Student: What is the target, and where does the binder sit?

Tutor: It is 8-oxo-dGTP diphosphatase from Maritalea, or possibly one domain of it. The site combines strands, rich in aromatic side chains, with neighboring loops.

Student: The target sequence is: MSNSVNVVSAALFDGDNVLLVQRKHPPFQHYWSLPGGHMQPDESAKDAIQREILEETGLSVSQFHEVQQHASAGYTLQVFVAHADIAKAQALDDAAAVQIASLHDVPDLTYTPDLWTIIRAAHQRLTEL

The starting design, a helical minibinder of 81 residues, is: QNLIEEIINELKKLGFSPETIEKIAKLLKDAEKSGKFDPESSDADLLESQLEEVIEKNGEPSIEMFYAAQAIASFVRKRAQ

Predicted structure:
């Protein structure tokens, strides 16, 4: 039986701009990534991503759409996408910094593996809605 | 230079814990010995496929292993360029 989702992340867009958070701790310390984190017990994946986005960035976002799952090493990551007013984001909790990046600029950043591939898939998912 | 050693050095550079690095080193060396991983192959797609299977068969899941699997795949793809 495949494992249930244990980790969540979200690509938040305002037009062609996406919200990135900078990792505070190793591994990949100071690399750019998507906001997200672990699900709590008895929490749905959508509730988890809503809570994590609020905790890490201060944004209240509720209209998440599924993009993809990736399972490895006993973990299953659910990636979500949403529209949001990302200009209001703050670096809170475990985020060292936040950045609003245009899609044209993301490939030039120092980022966690597969981030750019994930962002492209999320953007495409939004355009298909 | 030996691909397994290159992978270990990359994980150290990225800040992975000694425990995770030792576990991966053992998995890769055991897989090489049993013929499930050929670190001398010039076929990057084969290497990536072998590494994915080797790491997913470890007995103890951890979030750091999840990240390490991604780091290794990315490293192998870039190395082939």
């Amino acid at each position: 039986m495949s494992n249930s989702v244990n980790v969540v992340s979200a690509a938040l867009f305002d037009g062609d701009n996406v919200l990135l958070v900078q990792r505070k701790h190793p591994p990949f310390q100071h690399y750019w990534s998507l906001p997200g984190g672990h699900m709590q017990p008895d929490e749905s994946a959508k509730d988890a991503i809503q809570r994590e986005i609020l905790e890490e960035t201060g944004l209240s976002v509720s209209q998440f759409h599924e993009v993809q799952q990736h399972a490895s090493a006993g973990y299953t990551l659910q990636v979500f996408v949403a529209h949001a007013d990302i200009a209001k984001a703050q670096a809170l909790d475990d985020a060292a910094a936040v950045q609003i990046a245009s899609l044209h600029d993301v490939p030039d950043l120092t980022y966690t593996p597969d981030l750019w591939t994930i962002i492209r898939a999320a953007h495409q998912r939004l355009t298909e809605l | 230079q030996n691909l397994i050693e290159e992978i270990i050095n990359e994980l150290k550079k990225l800040g992975f814990s000694p425990e995770t690095i030792e576990k991966i080193a053992k998995l890769l060396k055991d897989a090489e010995k049993s013929g499930k991983f050929d670190p001398e192959s010039s076929d990057a797609d084969l290497l990536e496929s072998q590494l994915e299977e080797v790491i997913e068969k470890n007995g103890e899941p951890s979030i750091e292993m999840f990240y390490a699997a991604q780091a290794i795949a990315s490293f192998v793809r870039k190395r082939a360029q």

What are the comparisons based on?

Tutor: All structures and binding effects here are computed, not measured. Each round mutates the running best binder and is compared with it. At first, the binder's fourth helix makes most contacts, reaching target residues such as Phe28, Tyr75 and Pro113.

Student: Round one makes Glu64Trp and Ser74Val in that helix. Glu64 grazes target Pro27, and Ser74 rests on target Pro113. What happens?

Tutor: The calculation strongly disfavors the pair and finds no reliable placement for the binder. Tryptophan may be too bulky, or β-branched valine may suit the helix poorly, but neither is tested alone.

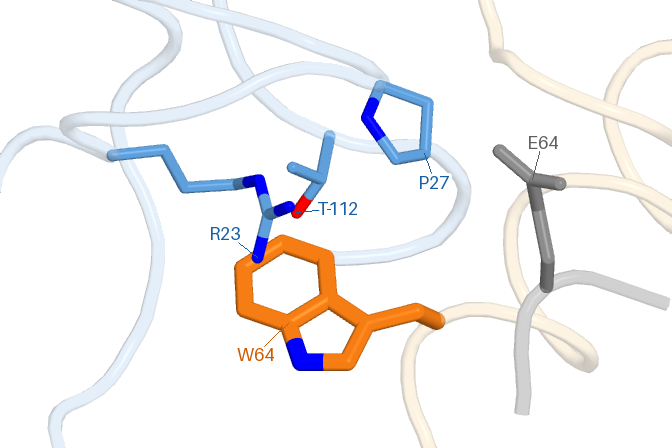
Glu64Trp, overlaid on the earlier pose near target Arg23, Pro27 and Thr112, with the old side chain gray, the new one orange and target residues blue. These views use one predicted model apiece and draw its polar contacts as dashes; the text follows the consensus of the predictions, so the two can differ.

Student: Round two is Leu14Phe. Leu14, in the first helix, lies against target Phe28 and Tyr31 and shares a backbone hydrogen bond with Phe28.

Tutor: Predicted affinity is about unchanged, so the starting design stays. Phenylalanine keeps those contacts, while binder Glu56, Gln70 and Ser74 lose some packing. This aromatic patch seems to accept either hydrophobic side chain.

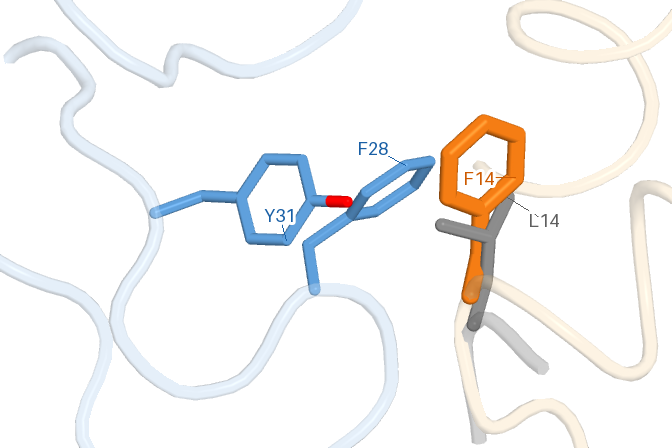
Leu14Phe beside target Phe28 and Tyr31.

Student: Round three pairs Gly15Lys with Tyr67Leu. Gly15, in a loop, brushes target Pro26 and Pro27, while Tyr67, in the fourth helix, packs against Pro27.

Tutor: Predicted affinity falls sharply, and no dependable binding pose emerges. Aromatic rings stack well on proline, and glycine allows unusual backbone turns, so either loss could be responsible.

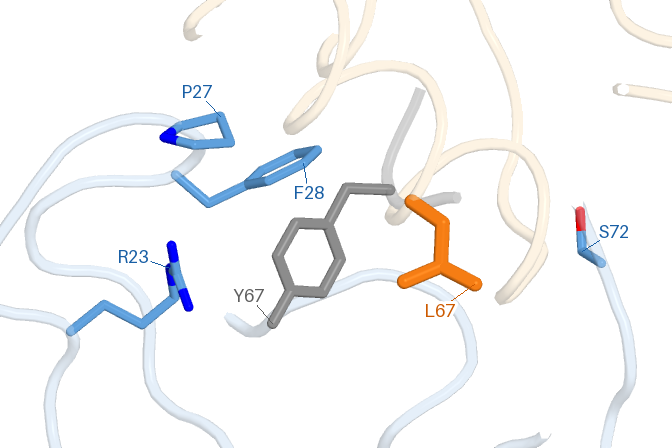
Tyr67Leu with target Arg23, Pro27, Phe28 and Ser72.

Student: What about Asn58Gly and Ile63Leu in round four? Asn58, in the third helix, has no lasting target contact. Ile63, in the fourth, touches target His38 and Tyr75.

Tutor: The calculation is essentially indifferent, and neither is kept. Gly58 stays clear of the target. Leu63 loses His38 but still touches Tyr75 and adds a backbone hydrogen bond to it, perhaps an even trade.

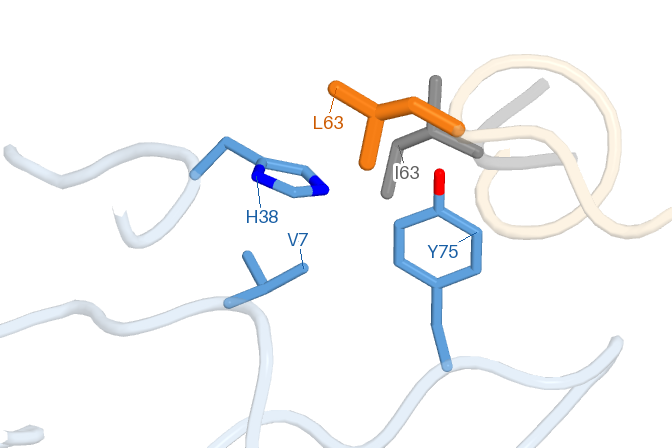
Ile63Leu near target Val7, His38 and Tyr75.

Student: Round five tries Ala71Leu, where the fourth helix meets target Phe28.

Tutor: Predicted affinity is lower, so it is dropped. Leucine still touches Phe28, and binder Glu56 gains a hydrogen bond to the backbone of target Ala73. The contacts don't explain the decline, though space beside the ring may be tight.

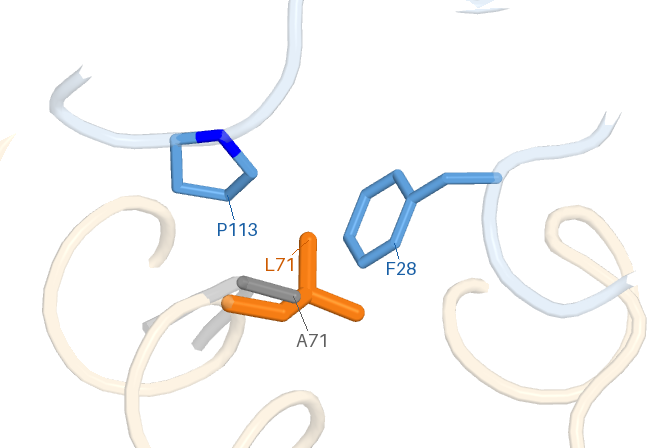
Ala71Leu with target Phe28 and Pro113.

Student: Round six combines Ile63Phe and Ala69Ile in the same helix. Ile63 lies on target His38 and Tyr75, and Ala69 only skims target Ser72.

Tutor: Predicted affinity rises, and this becomes the running best. Phe63 keeps both partners and reaches target Val7, while Ile69 lightly touches target Ser72 and Ala73. Binder Glu56 now hydrogen-bonds to Ser72 and the Ala73 backbone, and binder Met65 meets Ala73, though binder Phe66 slips off target Leu77. The ring plausibly fills its hydrophobic spot better, but the credit belongs to the pair.

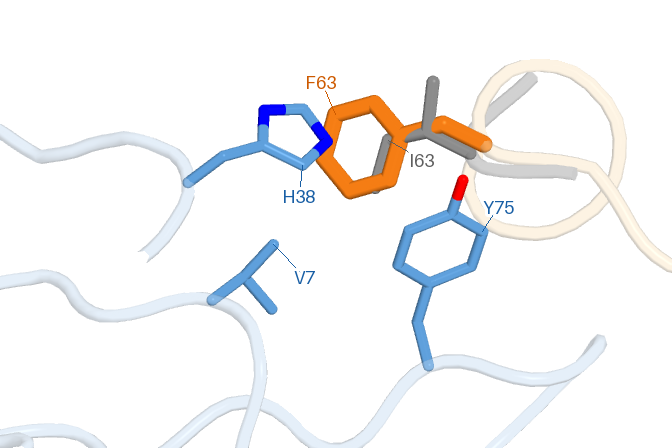
Ile63Phe among target Val7, His38 and Tyr75.

Student: Round seven brings Gly15Asn and Ile69Leu. Gly15 is barely in contact with target Pro26 and Pro27, and Ile69 with target Ser72 and Ala73.

Tutor: The pair is heavily disfavored by the calculation. Asn15 touches target Gln29 and hydrogen-bonds to its backbone, and Leu69 settles on Ala73. But binder Glu56 loses Ser72, and a backbone hydrogen bond between binder Ser62 and Ala73 disappears. Those losses may outweigh the gains, whichever mutation causes them.

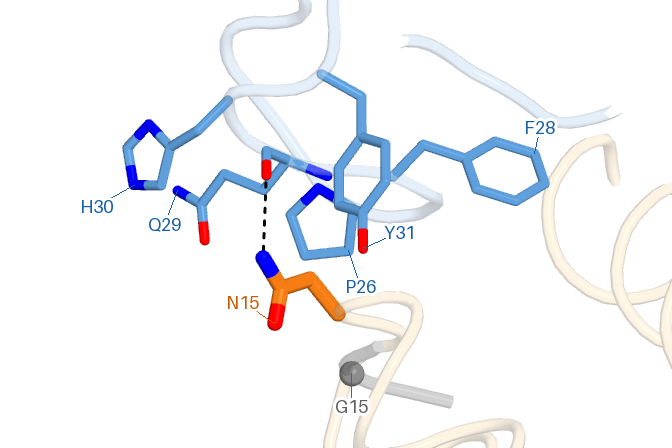
Gly15Asn with target Pro26, Phe28, Gln29, His30 and Tyr31.

Student: In round eight, Pro61Leu comes with Phe66Gln. Pro61, in the loop before the fourth helix, grazes target Ala73 and Gly74. Phe66 sits against target His70, Ser72 and Tyr75.

Tutor: Predicted affinity is far lower. Leu61 contacts Ala73, and Gln66 retains only Tyr75. Ala73 also loses its hydrogen bonds with binder Glu56 and Ser62, and its packing with Met65. A flexible polar side chain probably cannot replace the ring's broad surface, though removing proline may also loosen the loop.

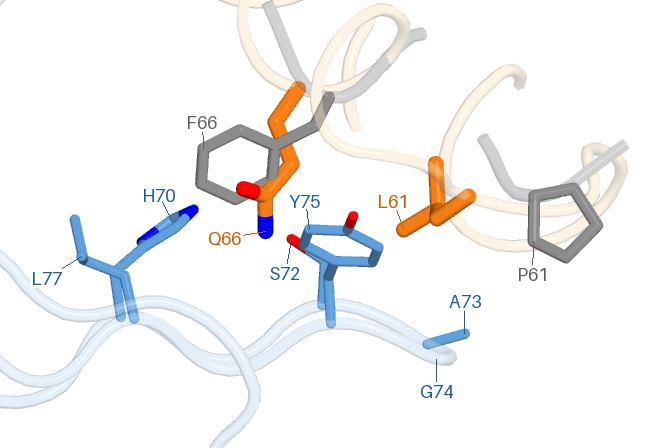
Phe66Gln and Pro61Leu with target His70, Ser72, Ala73, Gly74, Tyr75 and Leu77.

Student: Round nine is Ser74Asn alone, at the binder position facing target Pro113.

Tutor: The calculation favors it, and it joins Phe63 and Ile69 in the running best. Asparagine packs against the same proline, with no new partner to explain the gain. Its somewhat larger polar side chain may simply cover Pro113 better.

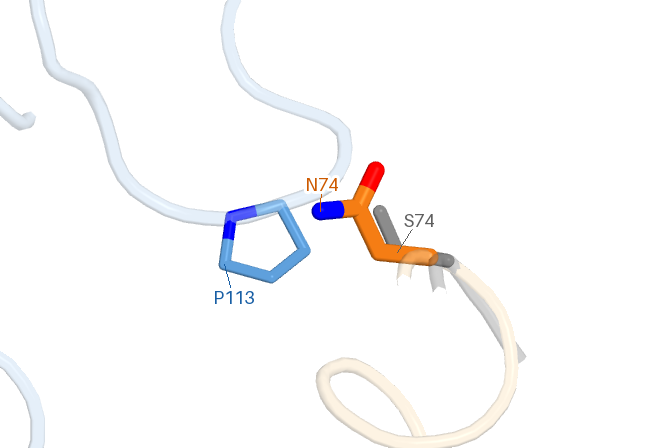
Ser74Asn next to target Pro113.

Student: Round ten has Pro61Tyr and Gln70Val. Pro61 brushes target Ala73 and Gly74, and Gln70, in the fourth helix, leans on target Pro113.

Tutor: Predicted affinity falls steeply, and the binder's position becomes uncertain. Losing proline could again disturb the loop, or valine could be too short for Pro113 and a poorer helix former. The effects can't be separated.

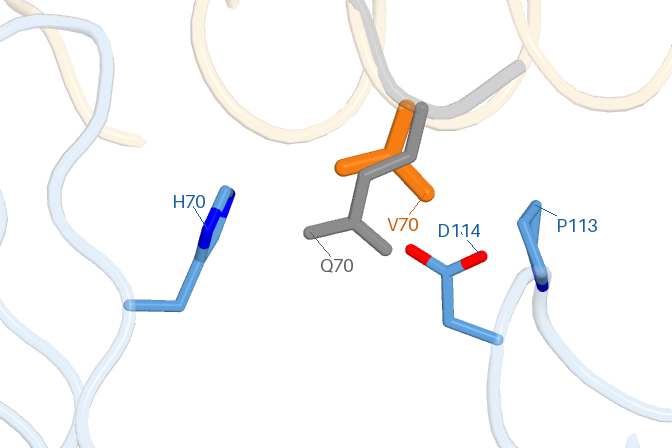
Gln70Val, overlaid on the earlier pose near target His70, Pro113 and Asp114.

Student: And Glu56Tyr in round eleven? Glu56, in the third helix, touches target Ser72 and hydrogen-bonds to both it and the Ala73 backbone.

Tutor: It is strongly disfavored by the calculation. Tyrosine still touches Ser72 but makes neither bond. Binder Ser62 loses its bond to Ala73, and binder Leu14 leaves target Tyr31. New contacts from binder Phe63 to the target's Tyr75 and from Ile69 to Ala73 don't compensate. The carboxylate, a good hydrogen-bond acceptor, appears to anchor this stretch.

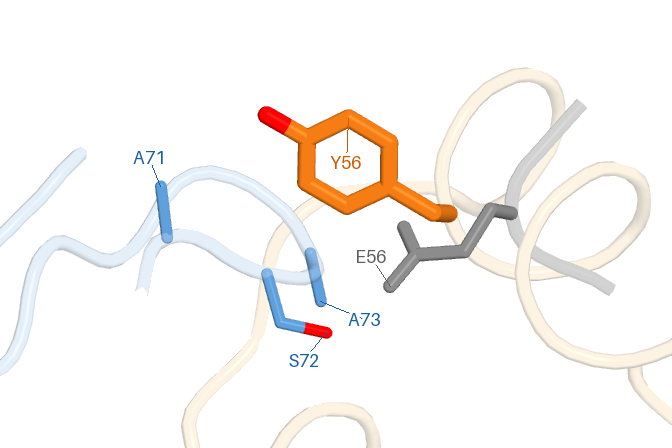
Glu56Tyr with target Ala71, Ser72 and Ala73.

Student: Round twelve makes Lys36Glu and Phe63Tyr. Lys36 is a loop residue without steady target contact, and Phe63 nestles among target Val7, His38 and Tyr75.

Tutor: Predicted affinity drops a long way. Tyr63 keeps His38 and forms a backbone hydrogen bond to Tyr75, but no longer packs against Val7 or Tyr75. Its hydroxyl may be unwelcome in a spot that accepts isoleucine, leucine and phenylalanine. Glu36 makes no lasting contact, yet the charge reversal could also matter.

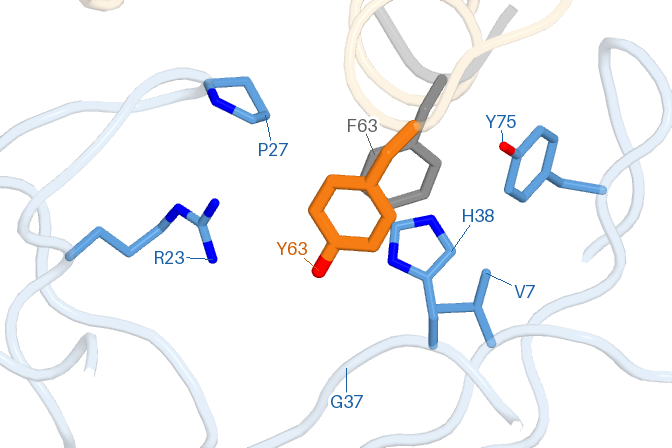
Phe63Tyr with target Val7, Arg23, Pro27, Gly37, His38 and Tyr75.

Student: Round thirteen is Ser62Ala, at the loop residue whose backbone bonds to that of target Ala73.

Tutor: Predicted affinity hardly moves, and serine stays. Alanine preserves the bond, as expected for one that needs no side chain. Binder Phe66 regains target Leu77, while binder Met65 loses Ala73.

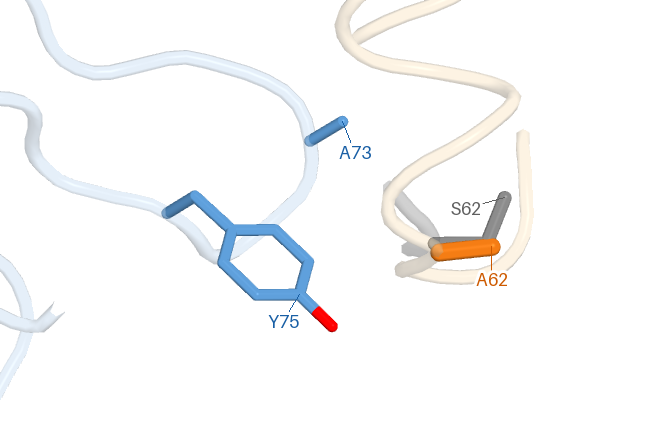
Ser62Ala near target Ala73 and Tyr75.

Student: Round fourteen joins Thr20Leu to Met65Leu. Thr20, in the second helix, has no regular target contact. Met65, in the fourth, lies against target Ala73.

Tutor: Predicted affinity is higher, and both enter the running best. Leu65 touches the same alanine and Leu20 stays off the target, so their contacts offer no clear explanation. Leucine is less flexible than methionine and a better helix former than threonine, so either might steady the binder.

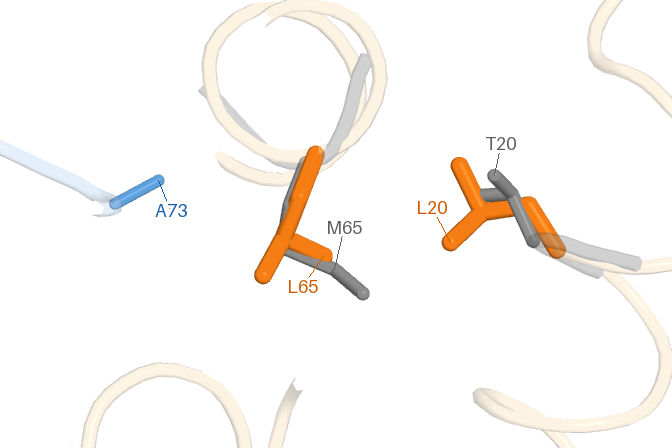
Met65Leu and Thr20Leu, with target Ala73.

Student: Round fifteen tests Phe66Thr with Ile69Tyr. Phe66 now spans target His70, Ser72, Tyr75 and Leu77, while Ile69 skims target Ser72 and Ala73.

Tutor: The calculation disfavors this by a wide margin. Thr66 only brushes Ser72 and Tyr75, and Tyr69 finds no steady partner. Binder Ser62 loses its bond to Ala73. Binder Tyr67 gives up target Pro27 and a hydrogen bond to target Arg23, meeting target Thr112 instead, while binder Pro61 gains target Gly74. As in round eight, losing the ring at 66 is a likely cause, but it isn't isolated.

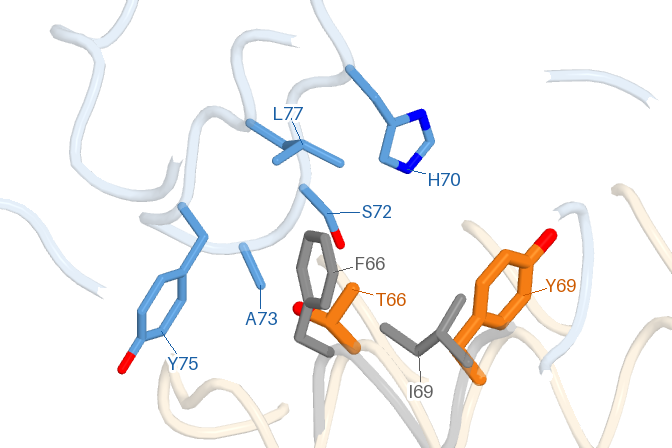
Phe66Thr and Ile69Tyr with target His70, Ser72, Ala73, Tyr75 and Leu77.

Student: Round sixteen has Ile21Val, in the second helix, and Glu40Asn, in a loop. Neither original residue consistently touches the target.

Tutor: Predicted affinity is much the same, and neither is adopted. The replacements also stay off the interface, which probably explains the small effect.

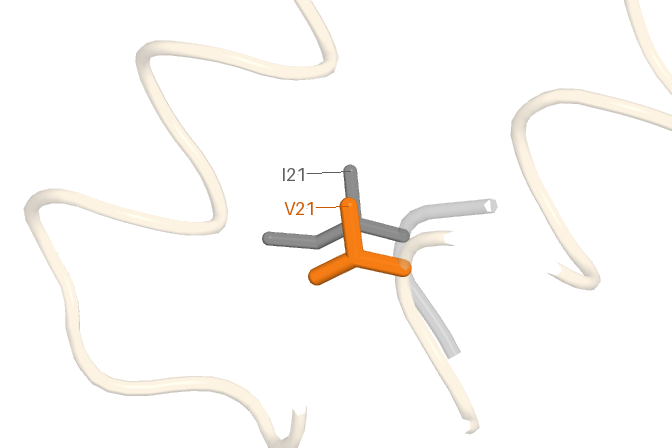
Ile21Val, with no target residue near enough to draw.

Student: Which design is best overall?

Tutor: The one from round fourteen, carrying Thr20Leu, Ile63Phe, Met65Leu, Ala69Ile and Ser74Asn. Its predicted affinity is far higher than the starting design's, and its interface is modelled with confidence.

Its sequence is: QNLIEEIINELKKLGFSPELIEKIAKLLKDAEKSGKFDPESSDADLLESQLEEVIEKNGEPSFELFYAIQAIANFVRKRAQ

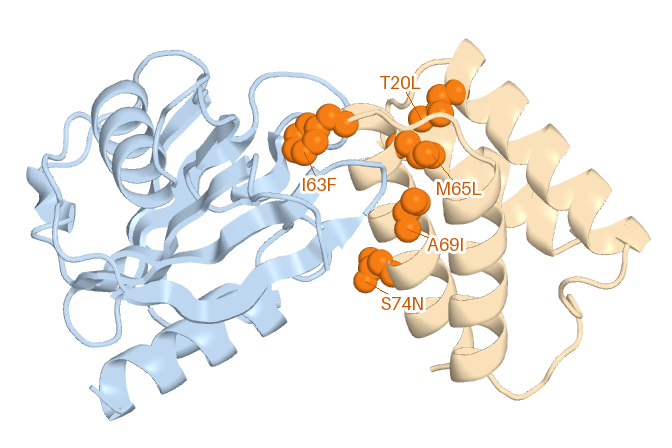
The whole final complex, with the target pale blue, the binder pale orange and side chains that differ from the start as orange spheres.

Student: So what does this target want from a binder?

Tutor: The predictions favor hydrophobic rings on the target's strands: binder Phe63 against Val7, His38 and Tyr75, and binder Phe66 against His70, Ser72, Tyr75 and Leu77. Beside these, target Ser72 and Ala73 take hydrogen bonds from binder Glu56, with Ala73 also pairing with the backbone at binder position 62 and touching Leu65.

Around target Pro27 and Phe28, the favored binder offers leucine or phenylalanine at 14, Phe16, a small Ala71, and Tyr67, which also bonds to target Arg23. Its polar Gln70 and Asn74 cover target Pro113, and its Arg77 forms a salt bridge with target Asp114, although Phe16 and Arg77 are never varied.

The predictions argue against tyrosine at binder position 56 and leucine at 71. From paired mutations, they more tentatively warn against replacing Gly15, Pro61 or Tyr67, adding a hydroxyl to Phe63, swapping Phe66 for a smaller polar residue, or putting valine opposite target Pro113.